Target: helix-turn-helix domain-containing protein from the Patescibacteria group: MSLGDDWPDLLTVKEVAKILRVAPLTVKRWGKRGKLPAIRINSRGDRRYKKEAVLWLLGAQPTEAGQTSNQ

Starting nanobody (both chains numbered sequentially): QVQLVESGGGLVQVGGSLRLSCVVSGSVSEMVVIGWYRQAPGKRREMVADILKSLTTIYAGSVKGRFTISRDNAKKTSYLQMNNVKPEDTGVYYCRLLSDDIYWGQGTQVTVSS

Co-folded model of the target and the binder:
Amino acid sequence: MSLGDDWPDLLTVKEVAKILRVAPLTVKRWGKRGKLPAIRINSRGDRRYKKEAVLWLLGAQPTEAGQTSNQ
Amino acid sequence: QVQLVESGGGLVQVGGSLRLSCVVSGSVSEMVVIGWYRQAPGKRREMVADILKSLTTIYAGSVKGRFTISRDNAKKTSYLQMNNVKPEDTGVYYCRLLSDDIYWGQGTQVTVSS
């Protein structure tokens, strides 16, 4: 089982914070610094994070797109 | 004020082993993820291995089964054990820390010779 296989496609601030064992403010700070882009999903500005973005922040980048262009 | 210092690089023969160390110093709030990246001449820097606070490890496919990452939180240190090295492992190995921000070390050269 690979990291993130059981994650939803979009994660809340609380979910990211739980996975990384950090405060929710730390997650928002990474977003503010451009390290973890957030998606706003309503007029209140609630944030979601793509699973792929979280994996990239962790350095667990998917096999580079060039692998799929091998032919 | 956060500094990452890699050591342990050098010349190693194909099939040999080498152990890299990365020591984190300065005012570090927490080590959320610490890991190793590498860059070969003319190529982009790529992830080699990461280790999370949970001790969950992530490896690039090209090194899985040959390299082992570990961390010692008391010493603020990460280790990369490189076994059965191949010519393609040649490059500069950089330590990367995810804390309040992302920090990089200066790199240590690993050269695999036949």
């Amino acid at each position: 089982m690979s990291l993130g296989d059981d994650w939803p496609d979009l994660l809340t601030v609380k979910e990211v914070a739980k996975i990384l064992r950090v405060a929710p403010l730390t997650v928002k700070r990474w977003g503010k610094r451009g390290k973890l882009p957030a998606i706003r999903i309503n007029s209140r500005g609630d944030r979601r994070y793509k699973k792929e973005a979280v994996l990239w922040l962790l350095g667990a980048q998917p096999t580079e797109a060039g692998q799929t262009s091998n032919q | 004020q956060v500094q990452l210092v890699e050591s342990g690089g050098g010349l190693v023969q194909v099939g040999g082993s080498l152990r890299l160390s990365c020591v984190v110093s300065g005012s570090v709030s927490e080590m959320v993820v610490i890991g190793w990246y590498r860059q070969a001449p003319g190529k982009r820097r790529e992830m080699v291995a990461d280790i999370l606070k949970s001790l969950t490890t992530i490896y690039a496919g090209s090194v899985k089964g040959r390299f082992t990452i570990s961390r010692d939180n008391a010493k603020k240190t990460s280790y990369l054990q490189m076994n059965n090295v191949k010519p393609e492992d040649t490059g500069v190995y950089y330590c990367r820390l995810l804390s309040d921000d992302i920090y990089w070390g200066q790199g240590t050269q690993v050269t695999v010779s036949s």

Every structure and binding outcome here came from computation, not experiment.

## Mutant 1: E30D, K53R

Binder Glu30 (CDR1) grazed target Arg21, Val22 and Thr26, while Lys53 (CDR2) lay against Arg21 and hydrogen-bonded to its backbone. The pair's predicted binding was worse than that of the parent sequence, here the starting nanobody. Arg53 kept both interactions, but the shorter Asp30 made no lasting contact. Lost reach may have mattered, though neither swap was tested alone.

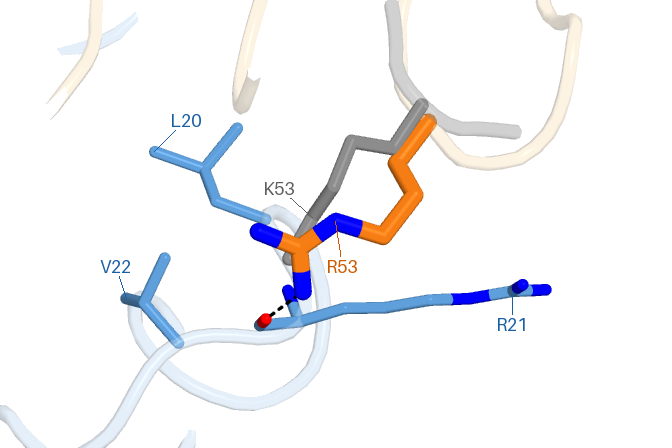
K53R beside target Leu20, Arg21 and Val22, with the old side chain gray, the new one orange and target residues blue. Here and below, any dashes link polar atoms that lie close in one sampled model; only those that persist from model to model count as bonds in the text.

## Mutant 2: D50V, S54Q

In CDR2, Asp50 brushed target Leu58, Gly59 and Ala60, and Ser54 brushed Arg21. Checked in silico, the mutant looked like an upgrade and became the parent sequence. Val50 still made only light contact, but Gln54 packed against Arg21 and hydrogen-bonded to the target's Ile19 backbone. Binder Arg96 added a bond to the target's Leu58 backbone. The new contacts, or removing a charge beside a nonpolar patch, could explain the gain.

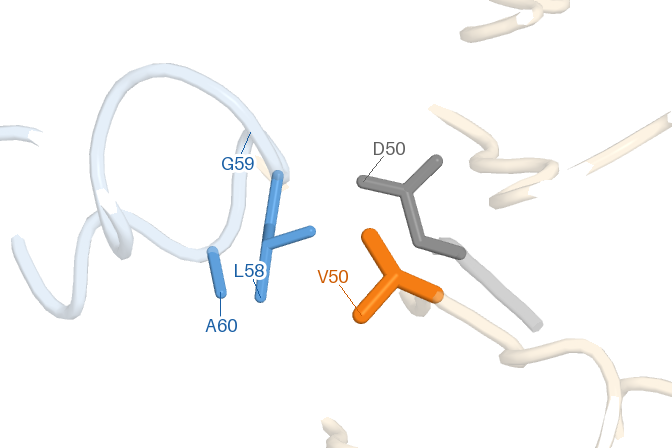
D50V near target Leu58, Gly59 and Ala60.

## Mutant 3: V32I, T56A

Binder Val32 (CDR1) sat against target Val22 and Trp30, and Thr56 (CDR2) skimmed target Leu3. Introducing these swaps lowered predicted affinity. Ile32 kept the same partners, while Ala56 lost touch with the target. Crowding at 32 or the lost contact at 56 might have been responsible.

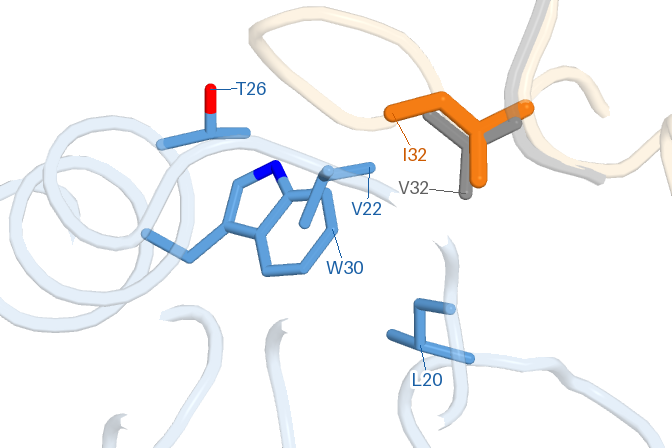
V32I among target Leu20, Val22, Thr26 and Trp30.

## Mutant 4: L52F, R96L

Binder Leu52 (CDR2) had no regular partner, whereas Arg96 (CDR3) hydrogen-bonded to the backbone of target Leu57 and Leu58. On this prediction, the swaps would make binding much weaker. The complex could not be modelled reliably. A leucine side chain cannot donate hydrogen bonds to the carbonyls at that helix end, a plausible cause, although Phe52 may also have fitted poorly.

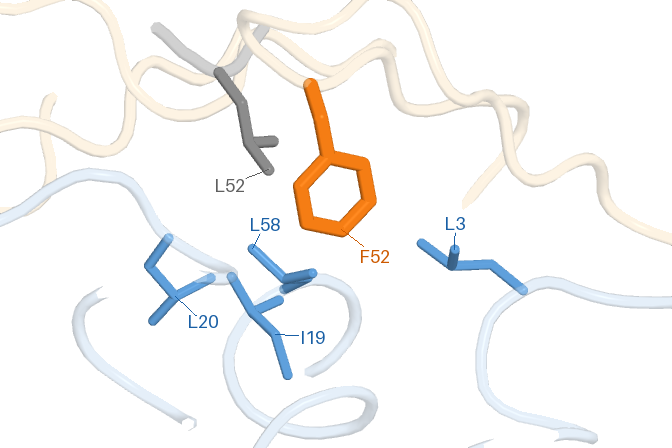
L52F with target Leu3, Ile19, Leu20 and Leu58.

## Mutant 5: R96D, S99W

Both swaps fell in CDR3, where Arg96 bonded to the backbone of target Leu57 and Leu58, and the Ser99 backbone bonded to target Trp30. The computed call was a heavy loss, with no trustworthy binding arrangement. Aspartate would offer negative charge to carbonyl oxygens that need a donor, and tryptophan's bulk might have disturbed the loop.

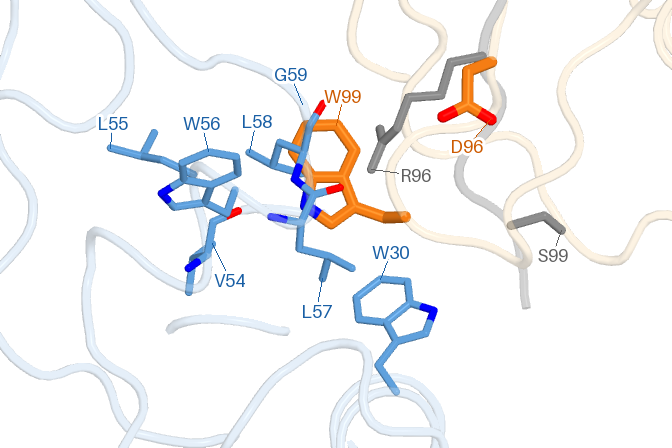
R96D and S99W laid onto the earlier design's pose, with target Trp30 and Val54 through Gly59.

## Mutant 6: L52M, L98I

Binder Leu52 lacked a stable contact, and Leu98 (CDR3) nestled against target Trp30 and Leu57. With these swaps, modelled binding would probably be severely compromised. The binder's placement became uncertain. Isoleucine branches closer to the backbone than leucine, so it may have suited this hydrophobic patch poorly, but Met52 could not be excluded as the cause.

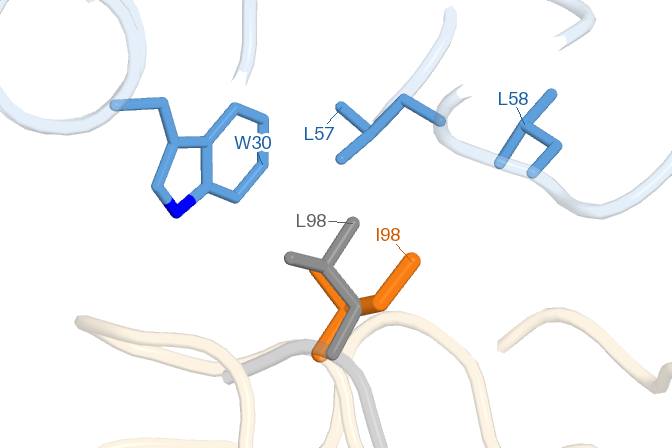
L98I with target Trp30, Leu57 and Leu58.

## Mutant 7: L52H, R96Y

The parent sequence had Leu52 unengaged and Arg96 bonded to the backbone of target Leu57 and Leu58. The mutant's predicted binding was about equal, so the parent sequence stayed.

In a shifted pose, Tyr96 kept the Leu57 bond, and His52 bonded to the target's Leu20 backbone and packed against target Arg21 and Leu58. Binder Met47 and Val50 replaced framework Tyr37 at target Gly59, and Gln54 traded its Ile19 bond for one to Arg21. Gains and losses apparently balanced. Unlike leucine and aspartate, tyrosine can donate a hydrogen bond, suggesting that position 96 needed a donor.

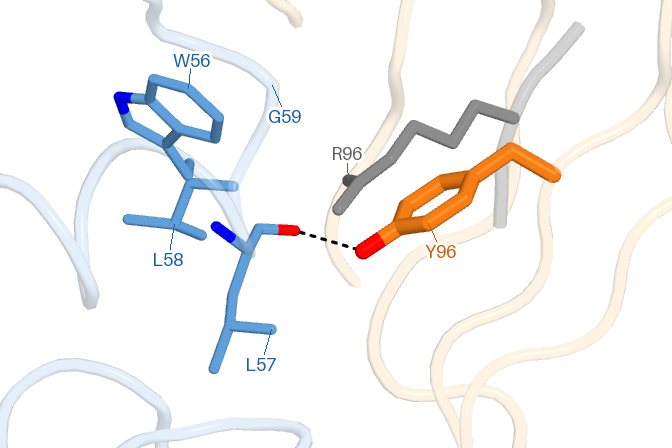
R96Y beside target Trp56, Leu57, Leu58 and Gly59.

## Mutant 8: E30N, S99H

Binder Glu30 lightly touched target Arg21 and Val22, and Ser99 bonded through its backbone to target Trp30. In silico, this pair looked like a downgrade. His99 kept that bond, and Asn30 gained one to the Arg21 backbone, so the contacts did not explain the decline. Losing a negative charge near Arg21 or enlarging residue 99 might have contributed.

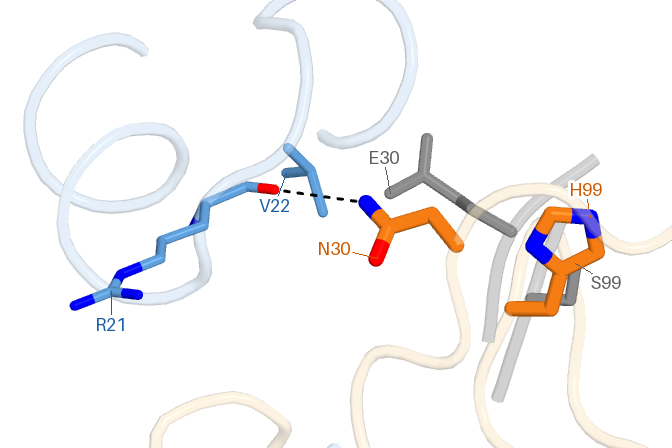
E30N and S99H, with target Arg21 and Val22.

## Mutant 9: I58F, D100E

Binder Ile58 (CDR2) rested on target Leu3, while Asp100 (CDR3) held target Arg33 through a salt bridge and a backbone hydrogen bond. The swaps left predicted affinity about the same and were not carried forward. Phe58 still met Leu3. Glu100 kept the backbone bond but packed against Arg33 without the salt bridge, and binder Gln54 lost its Ile19 bond. Those interactions were perhaps dispensable, or offset by the larger side chains.

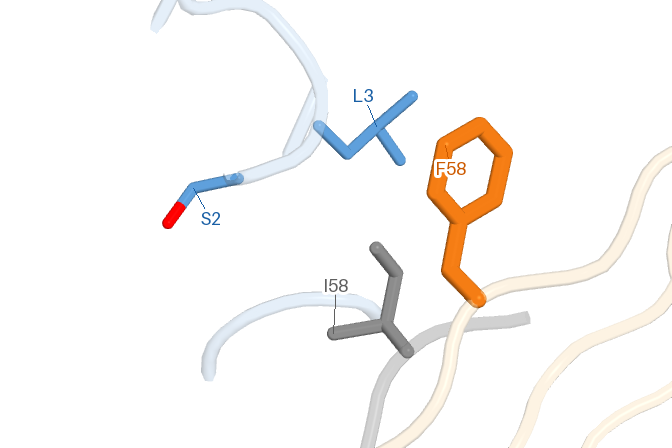
I58F next to target Ser2 and Leu3.

## Mutant 10: L98F, D101E

In CDR3, Leu98 contacted target Trp30 and Leu57, and Asp101 formed a salt bridge with target Lys35. The prediction was for much weaker binding. Both new residues kept those partners, and binder Leu52 and Ile102 gained packing on target Leu58 and Trp56, respectively. However, three hydrogen bonds disappeared: binder Gln54 to Ile19, Arg96 to Leu58 and Ser99 to Trp30. The larger ring may have pushed its neighbours out of alignment, though Glu101 could also have contributed.

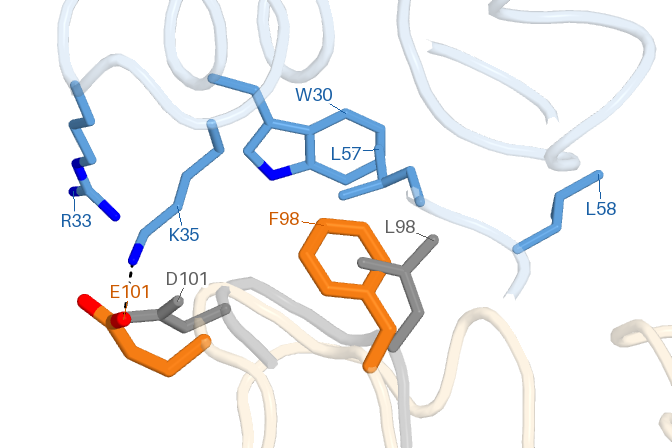
L98F and D101E with target Trp30, Arg33, Lys35, Leu57 and Leu58.

## Mutant 11: V50I, Y59T

In CDR2, Val50 only grazed target Leu58, Gly59 and Ala60, and Tyr59 had no consistent contact. The computed call was a gain, making this the parent sequence. Ile50 packed against target Leu58, probably because its extra carbon bridged a gap. Thr59 formed backbone-to-backbone bonds with Gly66 and Gln67 in the target's tail. Either swap could have helped.

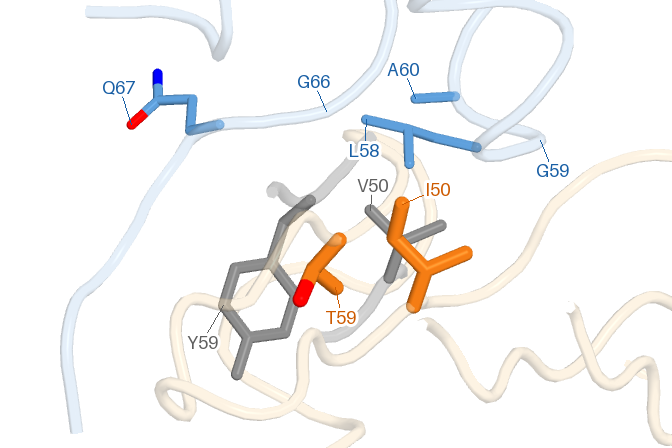
V50I and Y59T with target Leu58, Gly59, Ala60, Gly66 and Gln67.

## Mutant 12: E30L, D101L

Binder Glu30 skimmed target Arg21, Val22 and Thr26, and Asp101 paired with target Lys35. With leucine at both sites, modelled binding would probably be compromised. The pose moved, bringing binder Leu30 against target Val22, Leu101 against Arg33, and Val33 against Leu58. This packing apparently did not repay the lost salt bridge and the removal of two acids facing a basic surface.

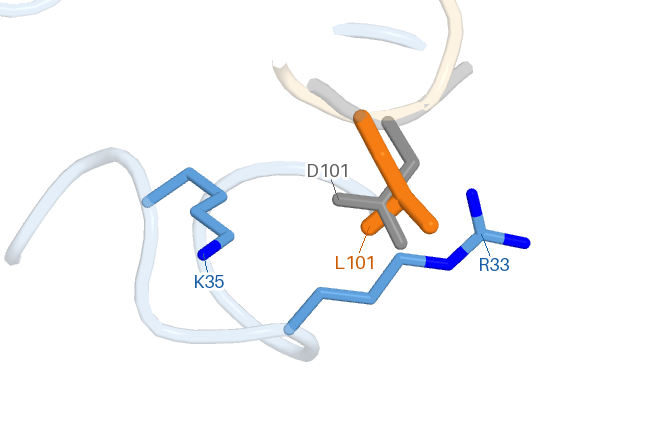
D101L near target Arg33 and Lys35.

## Mutant 13: S99I, I102L

In CDR3, the Ser99 backbone bonded to target Trp30, and Ile102 brushed target Lys35 and Leu57. Predicted binding was far worse than for the parent sequence. Both positions kept their contacts, but the pose shifted: binder Val33 reached target Leu58 while Tyr37 lost its packing on Gly59. The contacts hardly explained so large a drop. As with tryptophan and histidine, a bigger residue at 99 may have strained the loop.

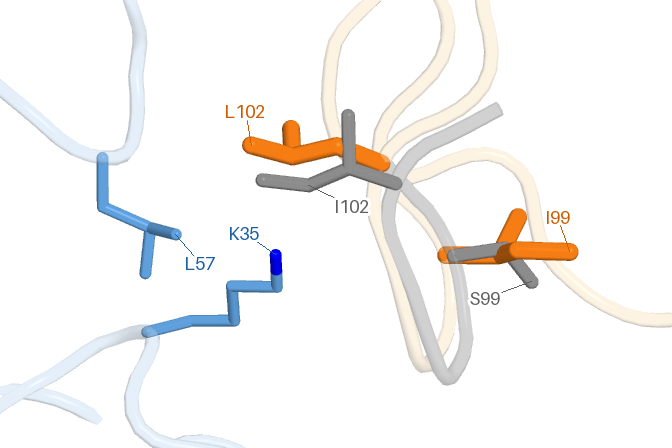
S99I and I102L with target Lys35 and Leu57.

## Mutant 14: Q54T, I58L

Binder Gln54 packed against target Arg21 and bonded to the Ile19 backbone, while binder Ile58 lay on target Leu3. Checked in silico, the pair looked like an upgrade and became the parent sequence. Thr54 kept the Arg21 packing without the Ile19 bond. In a shifted pose, binder Leu58 met target Ala60, binder Leu52 took over Leu3, and binder Val33 packed on target Leu58. Broader nonpolar contact probably outweighed the lost bond.

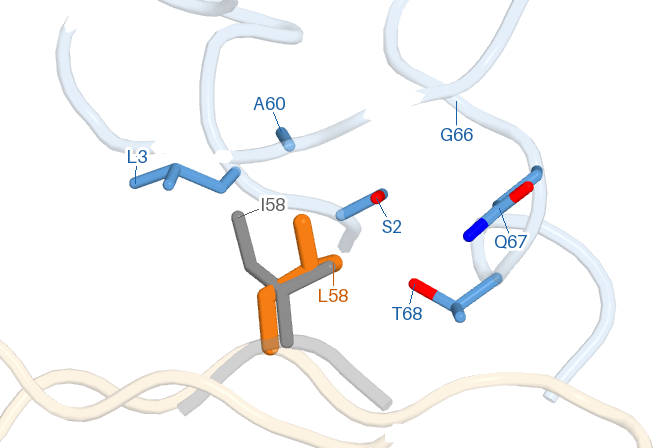
I58L with target Ser2, Leu3, Ala60, Gly66, Gln67 and Thr68.

## Mutant 15: V33W, I50W

Binder Val33 (CDR1) and Ile50 (CDR2) both pressed against target Leu58. Introducing two tryptophans sharply lowered predicted affinity, and no dependable pose emerged. Two large rings probably could not fit where compact side chains had shared one leucine.

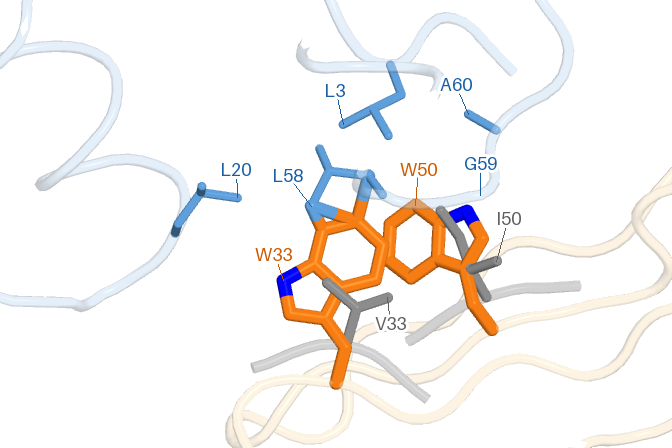
I50W and V33W with target Leu3, Leu20, Leu58, Gly59 and Ala60.

## Mutant 16: V33F, D100Y

Binder Val33 contacted target Leu58, and Asp100 made a salt bridge and backbone bond with target Arg33. On this prediction, the swaps would make binding much weaker. The model found no convincing placement. Phe33 may have crowded the interface, as suspected for tryptophan, while Tyr100 removed a negative charge that even glutamate had preserved.

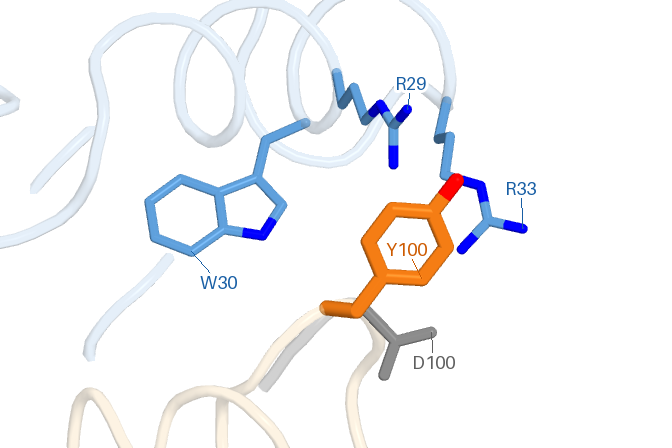
D100Y near target Arg29, Trp30 and Arg33.

## The resulting design

Mutant 14 was the best overall, with a confidently modelled interface and far better predicted binding than the start. Its net swaps were D50I, S54T, I58L and Y59T, all in CDR2, although the Thr59 bonds to the target's tail did not persist.

Final sequence: QVQLVESGGGLVQVGGSLRLSCVVSGSVSEMVVIGWYRQAPGKRREMVAIILKTLTTLTAGSVKGRFTISRDNAKKTSYLQMNNVKPEDTGVYYCRLLSDDIYWGQGTQVTVSS

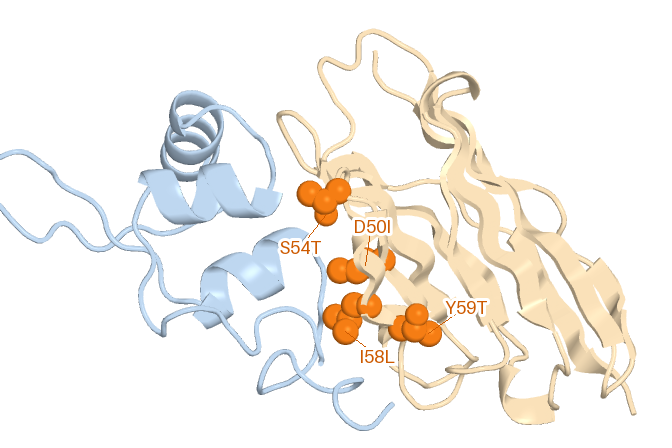
The final complex, with the target pale blue, the binder pale orange and side chains that differ from the start as orange spheres.

## What this target wants

The predictions favored aliphatic side chains on the target's hydrophobic surface: binder Val32 on Val22 and Trp30, Leu98 on Trp30 and Leu57, Val33 and Ile50 on Leu58, Leu52 on Leu3, and the binder's own Leu58 on Ala60.

They also favored hydrogen-bond donors facing the target's backbone, with binder Arg96 at Leu57 and Leu58, Tyr37 at Gly59, and Lys53 at Arg21, against which Thr54 packed. A small Ser99 suited the backbone bond to target Trp30, and acidic residues at 100 and 101 complemented target Arg33 and Lys35.

Predicted binding fell in mutants with aromatics at binder position 33, a non-donor at 96, larger residues at 99, uncharged residues at 100 or 101, or replacements for Glu30 or Leu98. Because every swap came paired with another, these remain inferences about individual positions.